The surface this binder covers is mostly loops, with aromatic and aliphatic side chains lying among several arginines and lysines. It belongs to a sulfatase-modifying factor enzyme-like domain-containing protein from Nitrospinota.

Target sequence: MTRTRGLLAALVWCLAAACSDNSVEQIQVTVPPGVTVPENMVYIPEGEFVFGDPSDPKTALGKRVKLHAYLIDRYEVTRGEFSRFDSGYKVDASRAKFPKVLVDYDRARAFCEWAGKRLPTEQEWEKAARGTDRRKWAWLNFEPHPNNGFSGFLPEPVDKRTEWISPYGVYGMGHNVWEWTSTDYDYNGMPGKDQGRFKVIRGGLLQSHLKIDFTPTWHRNYMDPEARYNFLGFRCAKDV

Starting minibinder, 77 residues: EKTINGITAKELYAKVFEETGNKKISSAMSDLFLAMVSEDENVDWEAVFKNIEKVFKENPEHDIYDVLSFFYEILLG

Predicted structure:
């Protein structure tokens, strides 16, 4: 509701620029003077958003949270990008745009720092996916299930799904791979010795009763920071 | 002895078998688990899911989406 004006302006711009996909609604964001937005990052303005959802007791239950402005990667970090950081990692050219996976927390953080960035917090990740209108999926009023098959479950090139982008133009926020955040996972009943041991991960595939489904913007999970899985990657964020 | 959130392939098999009573479906879900914990970033996911679809076609009393939903809820829900 509160960002409808930005959506309309973005839609008009897409049509004027011969954009072939006008089914996606986006928030128009004005970048302040003096702020440089690197290629393949997006600017997320300062302000409040609704963090978590009352329907999921493991979340912040819809608490209003104010964030400073920040930048976040438009895409998950690719295998091609990671190969520039790690000279020992070789990537098949046909897979260069696929998300880098099989990285533990420290390696993901190290990449972001090498790039002059950092891992996003869970709140930053969620705001980039959700915007300010409490939407369940990053793409507003789009059907939650693609017809047929397991689209969105299979790792795909990070820029493939133009129909499944957030209100800020961020890709992969509820499909493709799970993503590291810098936030320590808290969970009720966790032994005291394990508190602070796990990191929040976001945005991977969640299967619904009726169809393979995308992760709601508020859904949070956790992972051992030493874990490395072929379904777990990351993206970076940056202070303005 | 790879795990996902503390669950092994053997434990996953047992939970799916308790839910379905079906060894072929339980084995297929264990195979999916093993693909997910593989150190190969080039897993052929299309082949993995094509095999799963075949198993469910041969066991039509069980809905693939219900079992996959249960599978993911165990591991990542």
């Amino acid at each position: 509701m509160t960002r409808t004006r930005g959506l309309l302006a973005a839609l008009v711009w897409c049509l004027a620029a011969a954009c072939s996909d006008n089914s996606v609604e986006q928030i128009q964001v004005t970048v302040p003077p003096g702020v440089t937005v690197p290629e393949n990052m997006v600017y997320i303005p300062e302000g409040e958003f609704v963090f978590g959802d009352p329907s999921d007791p493991k979340t912040a239950l819809g608490k209003r949270v104010k964030l400073h402005a920040y930048l976040i990667d438009r895409y998950e970090v690719t295998r091609g990008e990671f190969s520039r950081f790690d000279s020992g990692y070789k990537v098949d050219a046909s897979r260069a745009k696929f998300p880098k996976v099989l990285v533990d927390y420290d390696r993901a953080r190290a990449f972001c720092e090498w790039a002059g960035k950092r891992l996003p917090t869970e709140q930053e990740w969620e705001k980039a996916a959700r915007g300010t209108d409490r939407r369940k999926w990053a793409w507003l009023n789009f059907e939650p299930h693609p017809n047929n098959g397991f689209s969105g479950f299979l790792p795909e090139p990070v820029d493939k799904r133009t129909e499944w982008i957030s209100p800020y133009g961020v890709y992969g926020m509820g499909h493709n791979v799970w993503e590291w955040t810098s936030t320590d996972y808290d969970y009720n009943g966790m032994p005291g010795k394990d508190q602070g041991r796990f990191k929040v991960i976001r945005g991977g595939l969640l299967q619904s009763h009726l169809k393979i489904d995308f992760t709601p913007t508020w859904h949070r999970n956790y992972m051992d920071p030493e874990a490395r899985y072929n379904f777990l990657g990351f993206r970076c964020a940056k202070d303005v | 002895e790879k795990t996902i959130n503390g669950i092994t392939a053997k434990e996953l098999y047992a939970k799916v078998f308790e839910e379905t009573g079906n060894k072929k479906i339980s084995s297929a879900m264990s195979d999916l688990f093993l693909a997910m914990v593989s150190e190969d970033e080039n897993v052929d996911w299309e082949a993995v899911f094509k095999n799963i679809e075949k198993v469910f076609k041969e066991n039509p009393e069980h809905d693939i989406y219900d079992v996959l939903s249960f599978f993911y809820e165990i591991l990542l829900g």

Every structure and outcome here comes from computation, not measurement.

Binder loop residue Asp40 grazes target Leu102 and Asn230, while binder Gly77 brushes target Lys58. How does a variant with D40Y and G77S stack up against the start?

Result: Behind it in predicted binding. Both new residues make only glancing contacts, which leaves the loss unexplained. The start remains our working design.

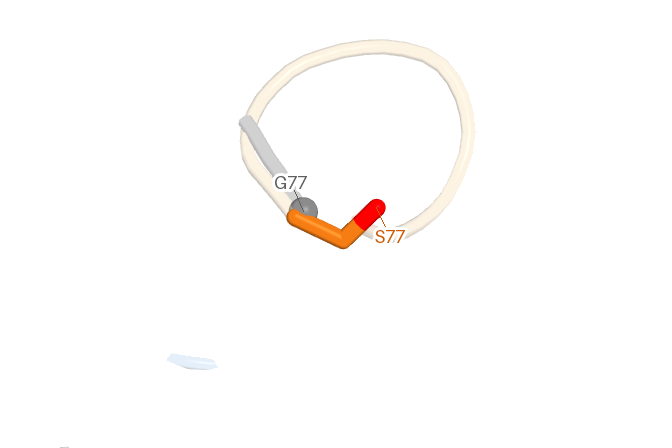
G77S, with the old residue gray and the new orange; target residues, blue in close-ups, are too distant to appear here. Throughout, dashed lines are the polar contacts of just the one model drawn; the text goes by what most predictions agree on, which may be fewer bonds.

Binder Ile4 rests against target Tyr229 and Phe231. Binder Glu41, also in a loop, forms salt bridges with target Arg79 and Lys100 and a hydrogen bond with Tyr89. Is I4T with E41R worth synthesizing for tighter binding?

Result: No, predicted binding is far worse, with no reliable placement of the binder. Charge repulsion or lost hydrophobic packing could be responsible.

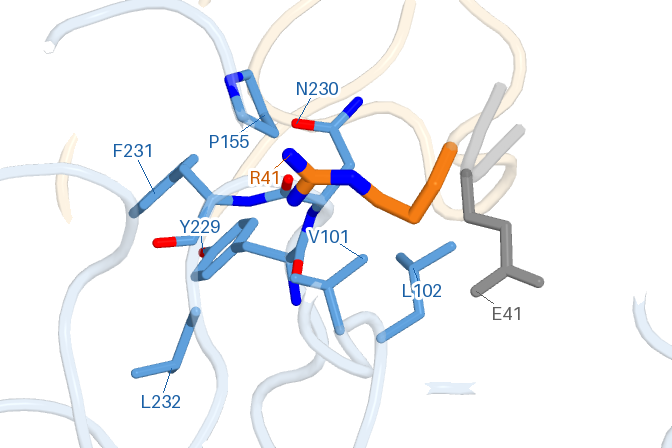
E41R, laid onto the earlier design's pose, with target residues including Val101, Leu102 and Asn230.

Leu68, in the binder's fourth helix, leans on target Phe150. Is L68T predicted to bind more strongly?

Result: No, it appears comparable. Threonine leaves Phe150 and only skims target Gln207, suggesting that leucine's contact is dispensable.

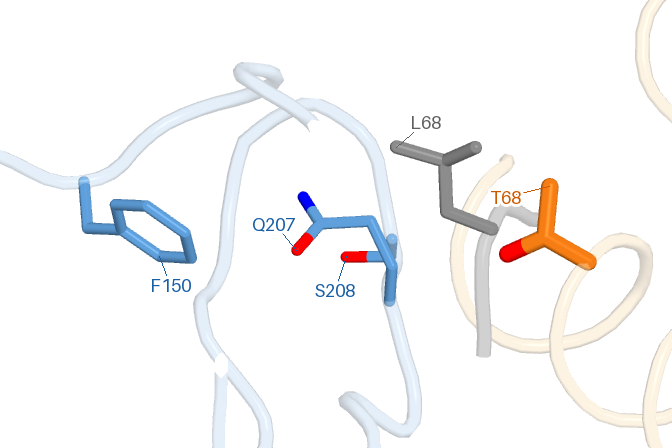
L68T with target Phe150, Gln207 and Ser208.

Glu53, in the binder's third helix, also meets target Phe150. Is E53T a gain, a loss or neutral?

Result: Neutral, as modelled. Threonine hardly reaches the ring, so this contact probably matters little. Neither threonine swap is kept.

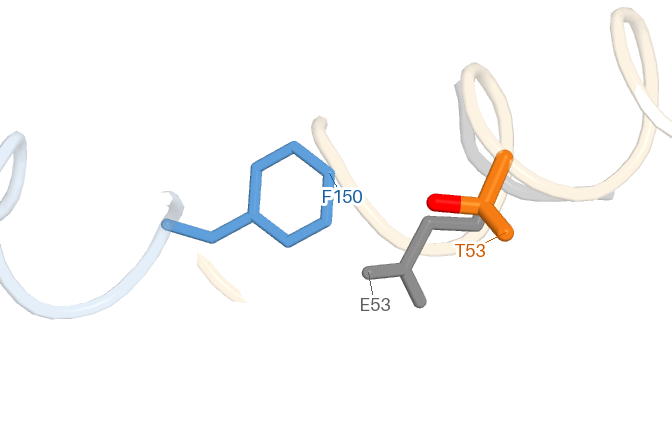
E53T beside target Phe150.

Binder loop residue Ser38 makes a backbone hydrogen bond to target Asn230, and binder Glu41 engages target Arg79, Tyr89 and Lys100. Where does S38F with E41A stand against the working design?

Result: Far behind in predicted binding, and no convincing complex emerges. Removing the carboxylate or crowding the loop with a ring might explain it, but this variant cannot separate them.

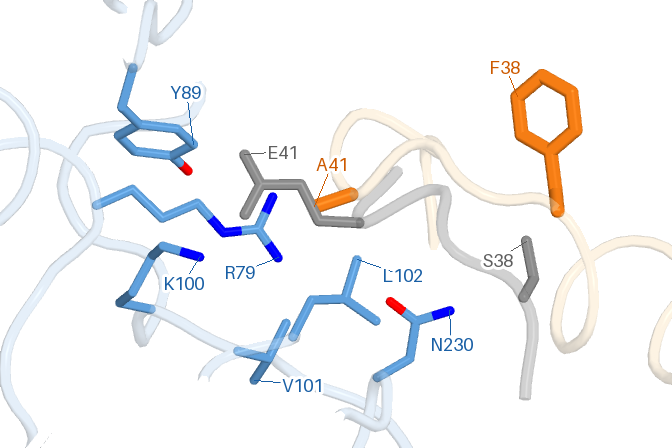
E41A and S38F with target Arg79, Tyr89, Lys100 and Asn230.

Binder loop residue Asn5 lightly touches the target strand at Asn221, Tyr222 and Met223. Asp66, in the binder's fourth helix, has no consistent target contact. Would N5Y with D66P be worth making?

Result: Likely yes, as predicted binding improves. Tyr5 lies against target Tyr222 and Met223 and hydrogen-bonds to the Tyr222 backbone, although binder Glu41 loses its salt bridge to target Arg79. The strand contacts are a plausible cause, but proline may contribute. Both swaps enter the working design.

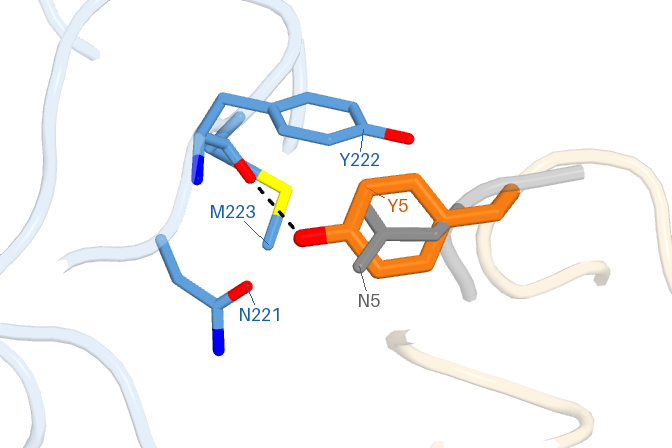
N5Y with target Asn221, Tyr222 and Met223.

Trp45, in the binder's third helix, covers target Leu154 and Pro155. Should we expect W45I to bind more strongly?

Result: No, it is predicted to bind more weakly. Isoleucine retains only Leu154, probably because it cannot span the patch as a broad indole ring does.

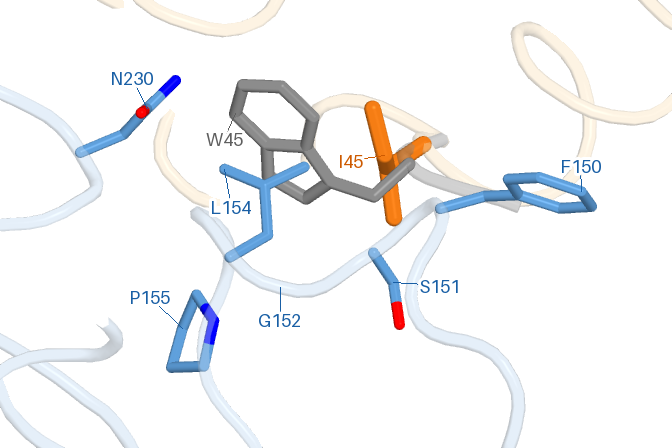
W45I with target residues including Phe150, Leu154 and Pro155.

Binder Ile4 sits against target Tyr229. How would you label I4V: gain, loss or neutral?

Result: A predicted loss. Valine still meets Tyr229, and hydrogen bonds even appear elsewhere, so the contacts offer no clear explanation. Perhaps the smaller side chain buries less surface.

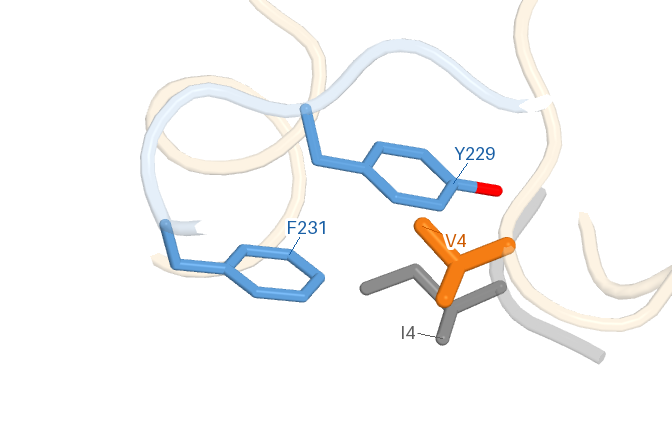
I4V with target Tyr229 and Phe231.

Glu46, in the binder's third helix, has no regular partner on the target. How does E46R compare with the working design?

Result: Behind it, by prediction. Arginine merely brushes target Leu154, which explains little. The charge reversal may be unwelcome near a surface bearing basic residues.

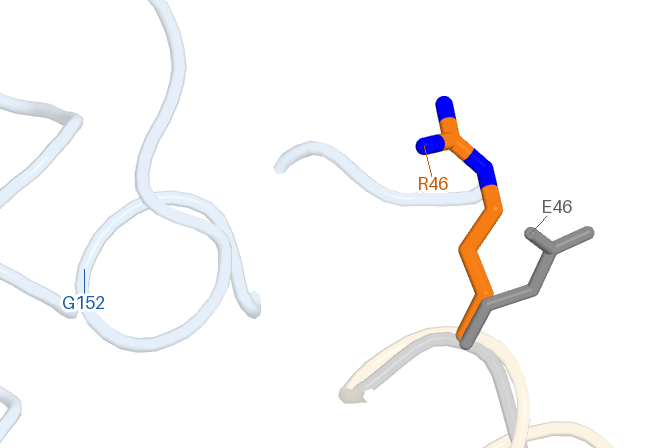
E46R near target Gly152.

Return to binder Ile4 and its hydrophobic contact with target Tyr229. Does I4N merit synthesis?

Result: No, computed binding is far worse. Asparagine touches and hydrogen-bonds to Tyr229, but binder Thr3 loses its backbone hydrogen bond to that residue, and binder Tyr5 lets go of target Tyr222. A polar residue here seems to unsettle its neighbours.

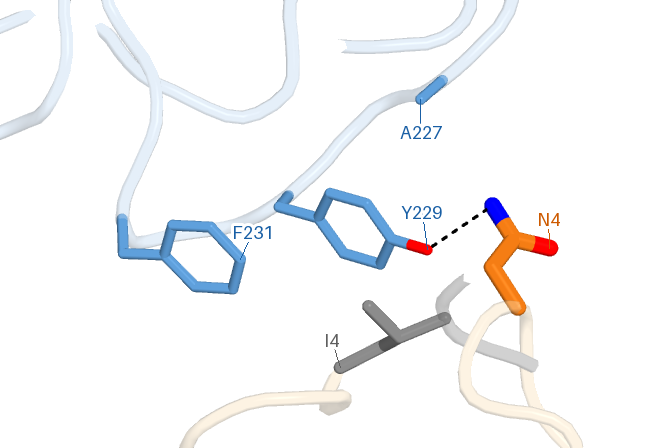
I4N with target Ala227, Tyr229 and Phe231.

Binder Glu41 pairs with target Lys100 and contacts Arg79 and Tyr89, while its loop neighbour Asn42 hydrogen-bonds to target Arg79. Is E41D with N42L predicted to tighten binding?

Result: No, it appears much weaker. Asp41 keeps Arg79 and Tyr89 but loses the Lys100 salt bridge, and Leu42 trades the hydrogen bond for contact with target Arg95. Binder Ser38 also releases target Asn230. Aspartate may be too short, though either swap could be at fault.

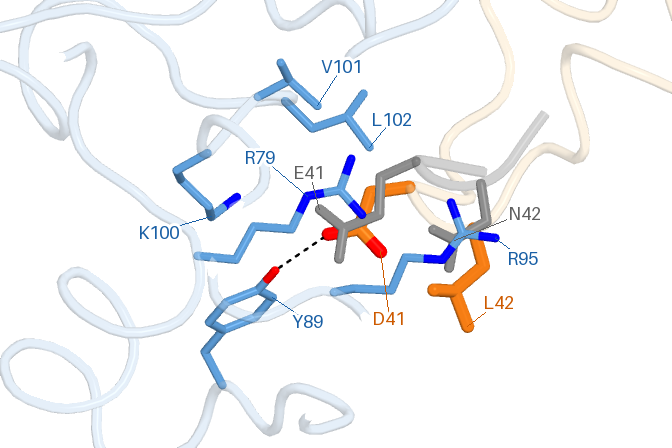
E41D and N42L with target Arg79, Tyr89, Arg95 and Lys100.

Now change binder Glu41 alone, where it meets target Arg79, Tyr89 and Lys100. Does E41L count as gain, loss or neutral?

Result: A large predicted loss, with no dependable bound arrangement. Leucine's side chain can form neither salt bridges nor hydrogen bonds, suggesting that this site depends on the carboxylate.

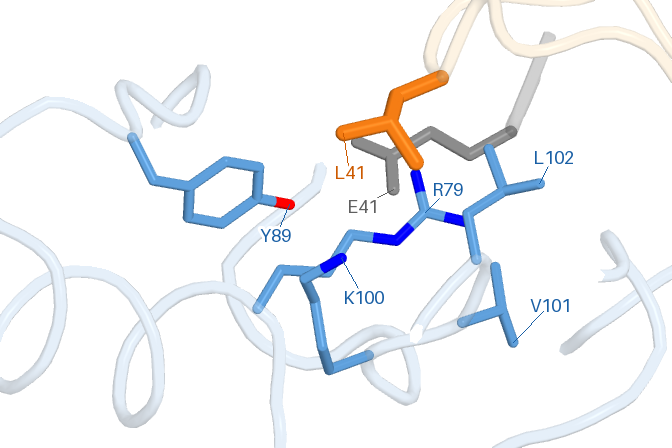
E41L with target Arg79, Tyr89 and Lys100.

Tyr72, in the binder's fourth helix, lies against target Leu206, Gln207 and His209, hydrogen-bonding to the histidine. How does Y72T measure up to the working design?

Result: Roughly level in predicted binding, and it is not kept. Threonine just grazes Gln207, while binder Trp45 picks up target Phe153. Tyrosine's contacts apparently bring little net benefit.

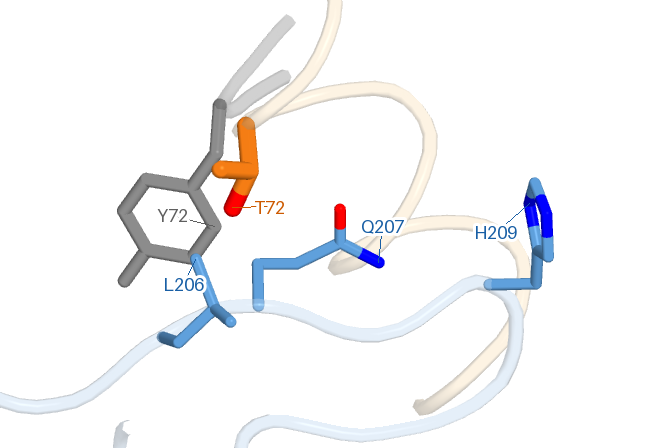
Y72T with target Leu206, Gln207 and His209.

Y72F keeps that binder ring but removes its hydroxyl, at a position that hydrogen-bonds to target His209. Is it worth synthesizing?

Result: Likely yes, since modelled binding improves. Phe72 settles among target Phe153, Leu210 and Phe214, and binder Tyr65 gains contact with target His209. Without a hydroxyl to bury, the ring probably suits this hydrophobic cluster, which threonine is too small to fill. The working design takes Y72F.

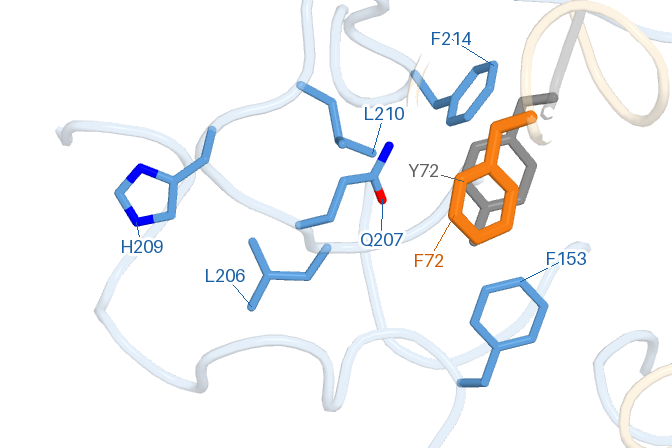
Y72F with target residues including Phe153, His209, Leu210 and Phe214.

Binder Tyr5 now rests on target Tyr222 and hydrogen-bonds to its backbone and to target Asn221. Is Y5K predicted to bind more strongly?

Result: Yes, it appears to. Lysine gives up the backbone bond, keeps the Asn221 bond and stretches along target Tyr222 and Met223. A long, flexible chain with a polar tip may follow this strand better than a rigid ring. Y5K joins the working design.

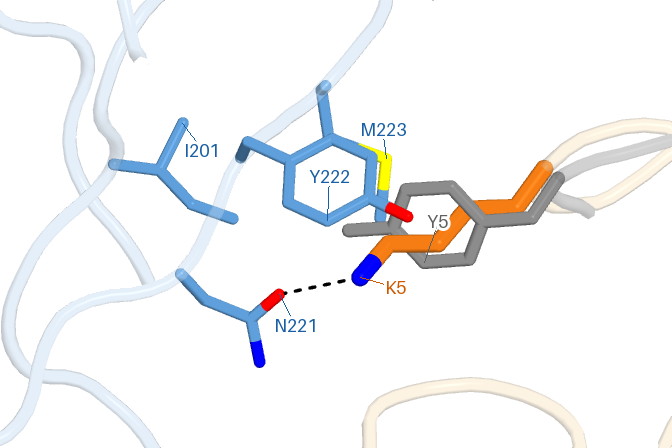
Y5K with target Ile201, Asn221, Tyr222 and Met223.

With lysine next door, binder Ile4 still contacts target Tyr229. In this setting, is I4N a gain, a loss or neutral?

Result: A large predicted loss. Asparagine shifts to target Met223 and Asp224 and bonds to the Tyr222 backbone. Binder Thr3 loses target Tyr229, and binder Lys5 exchanges target Asn221 and Met223 for a hydrogen bond to Tyr222. Isoleucine likely holds this loop in register.

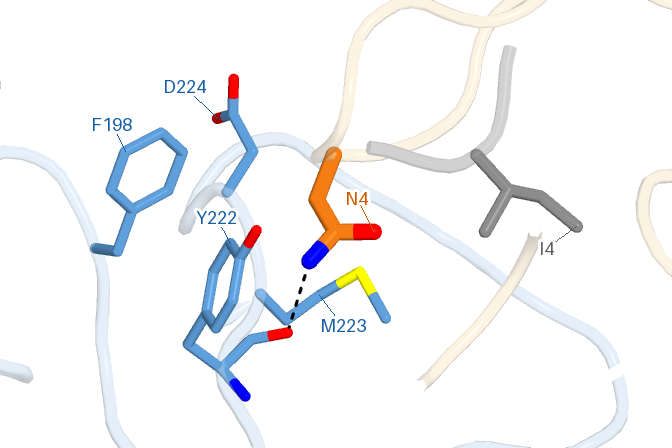
I4N, with the old binder laid onto the new pose, beside target Phe198, Tyr222, Met223 and Asp224.

The best design in the series carries N5K, D66P and Y72F. It ranks far above the start in predicted binding, and its interface is modelled with confidence.

Its sequence: EKTIKGITAKELYAKVFEETGNKKISSAMSDLFLAMVSEDENVDWEAVFKNIEKVFKENPEHDIYPVLSFFFEILLG

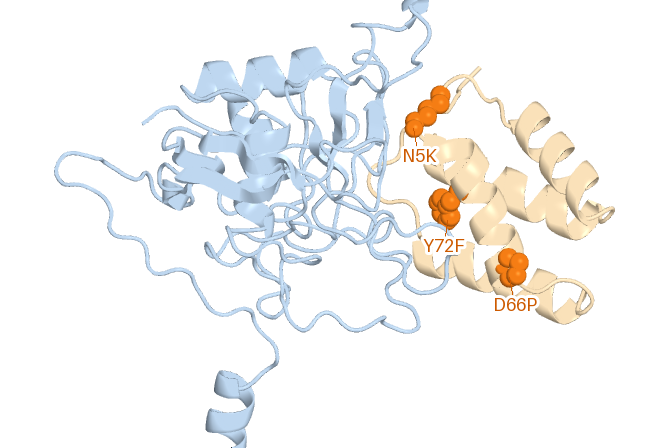
The whole final complex, target pale blue and binder pale orange, with the side chains changed by N5K, D66P and Y72F as orange spheres.

So what does this target want? The predictions favor glutamate at binder position 41, facing target Arg79, Tyr89 and Lys100, and isoleucine at position 4, against target Tyr229. They prefer tryptophan at 45 over target Leu154, phenylalanine at 72 among target Phe153, Leu210 and Phe214, and a long side chain at 5 along the target strand, lysine being the best tried. Binder Pro66 is retained, but its own effect is untested.

Binder positions 53 and 68 each tolerate threonine without predicted benefit. The predictions argue against a smaller or polar residue at 4, trading the ring at 45 for isoleucine, placing arginine at 46, and giving up the glutamate at 41.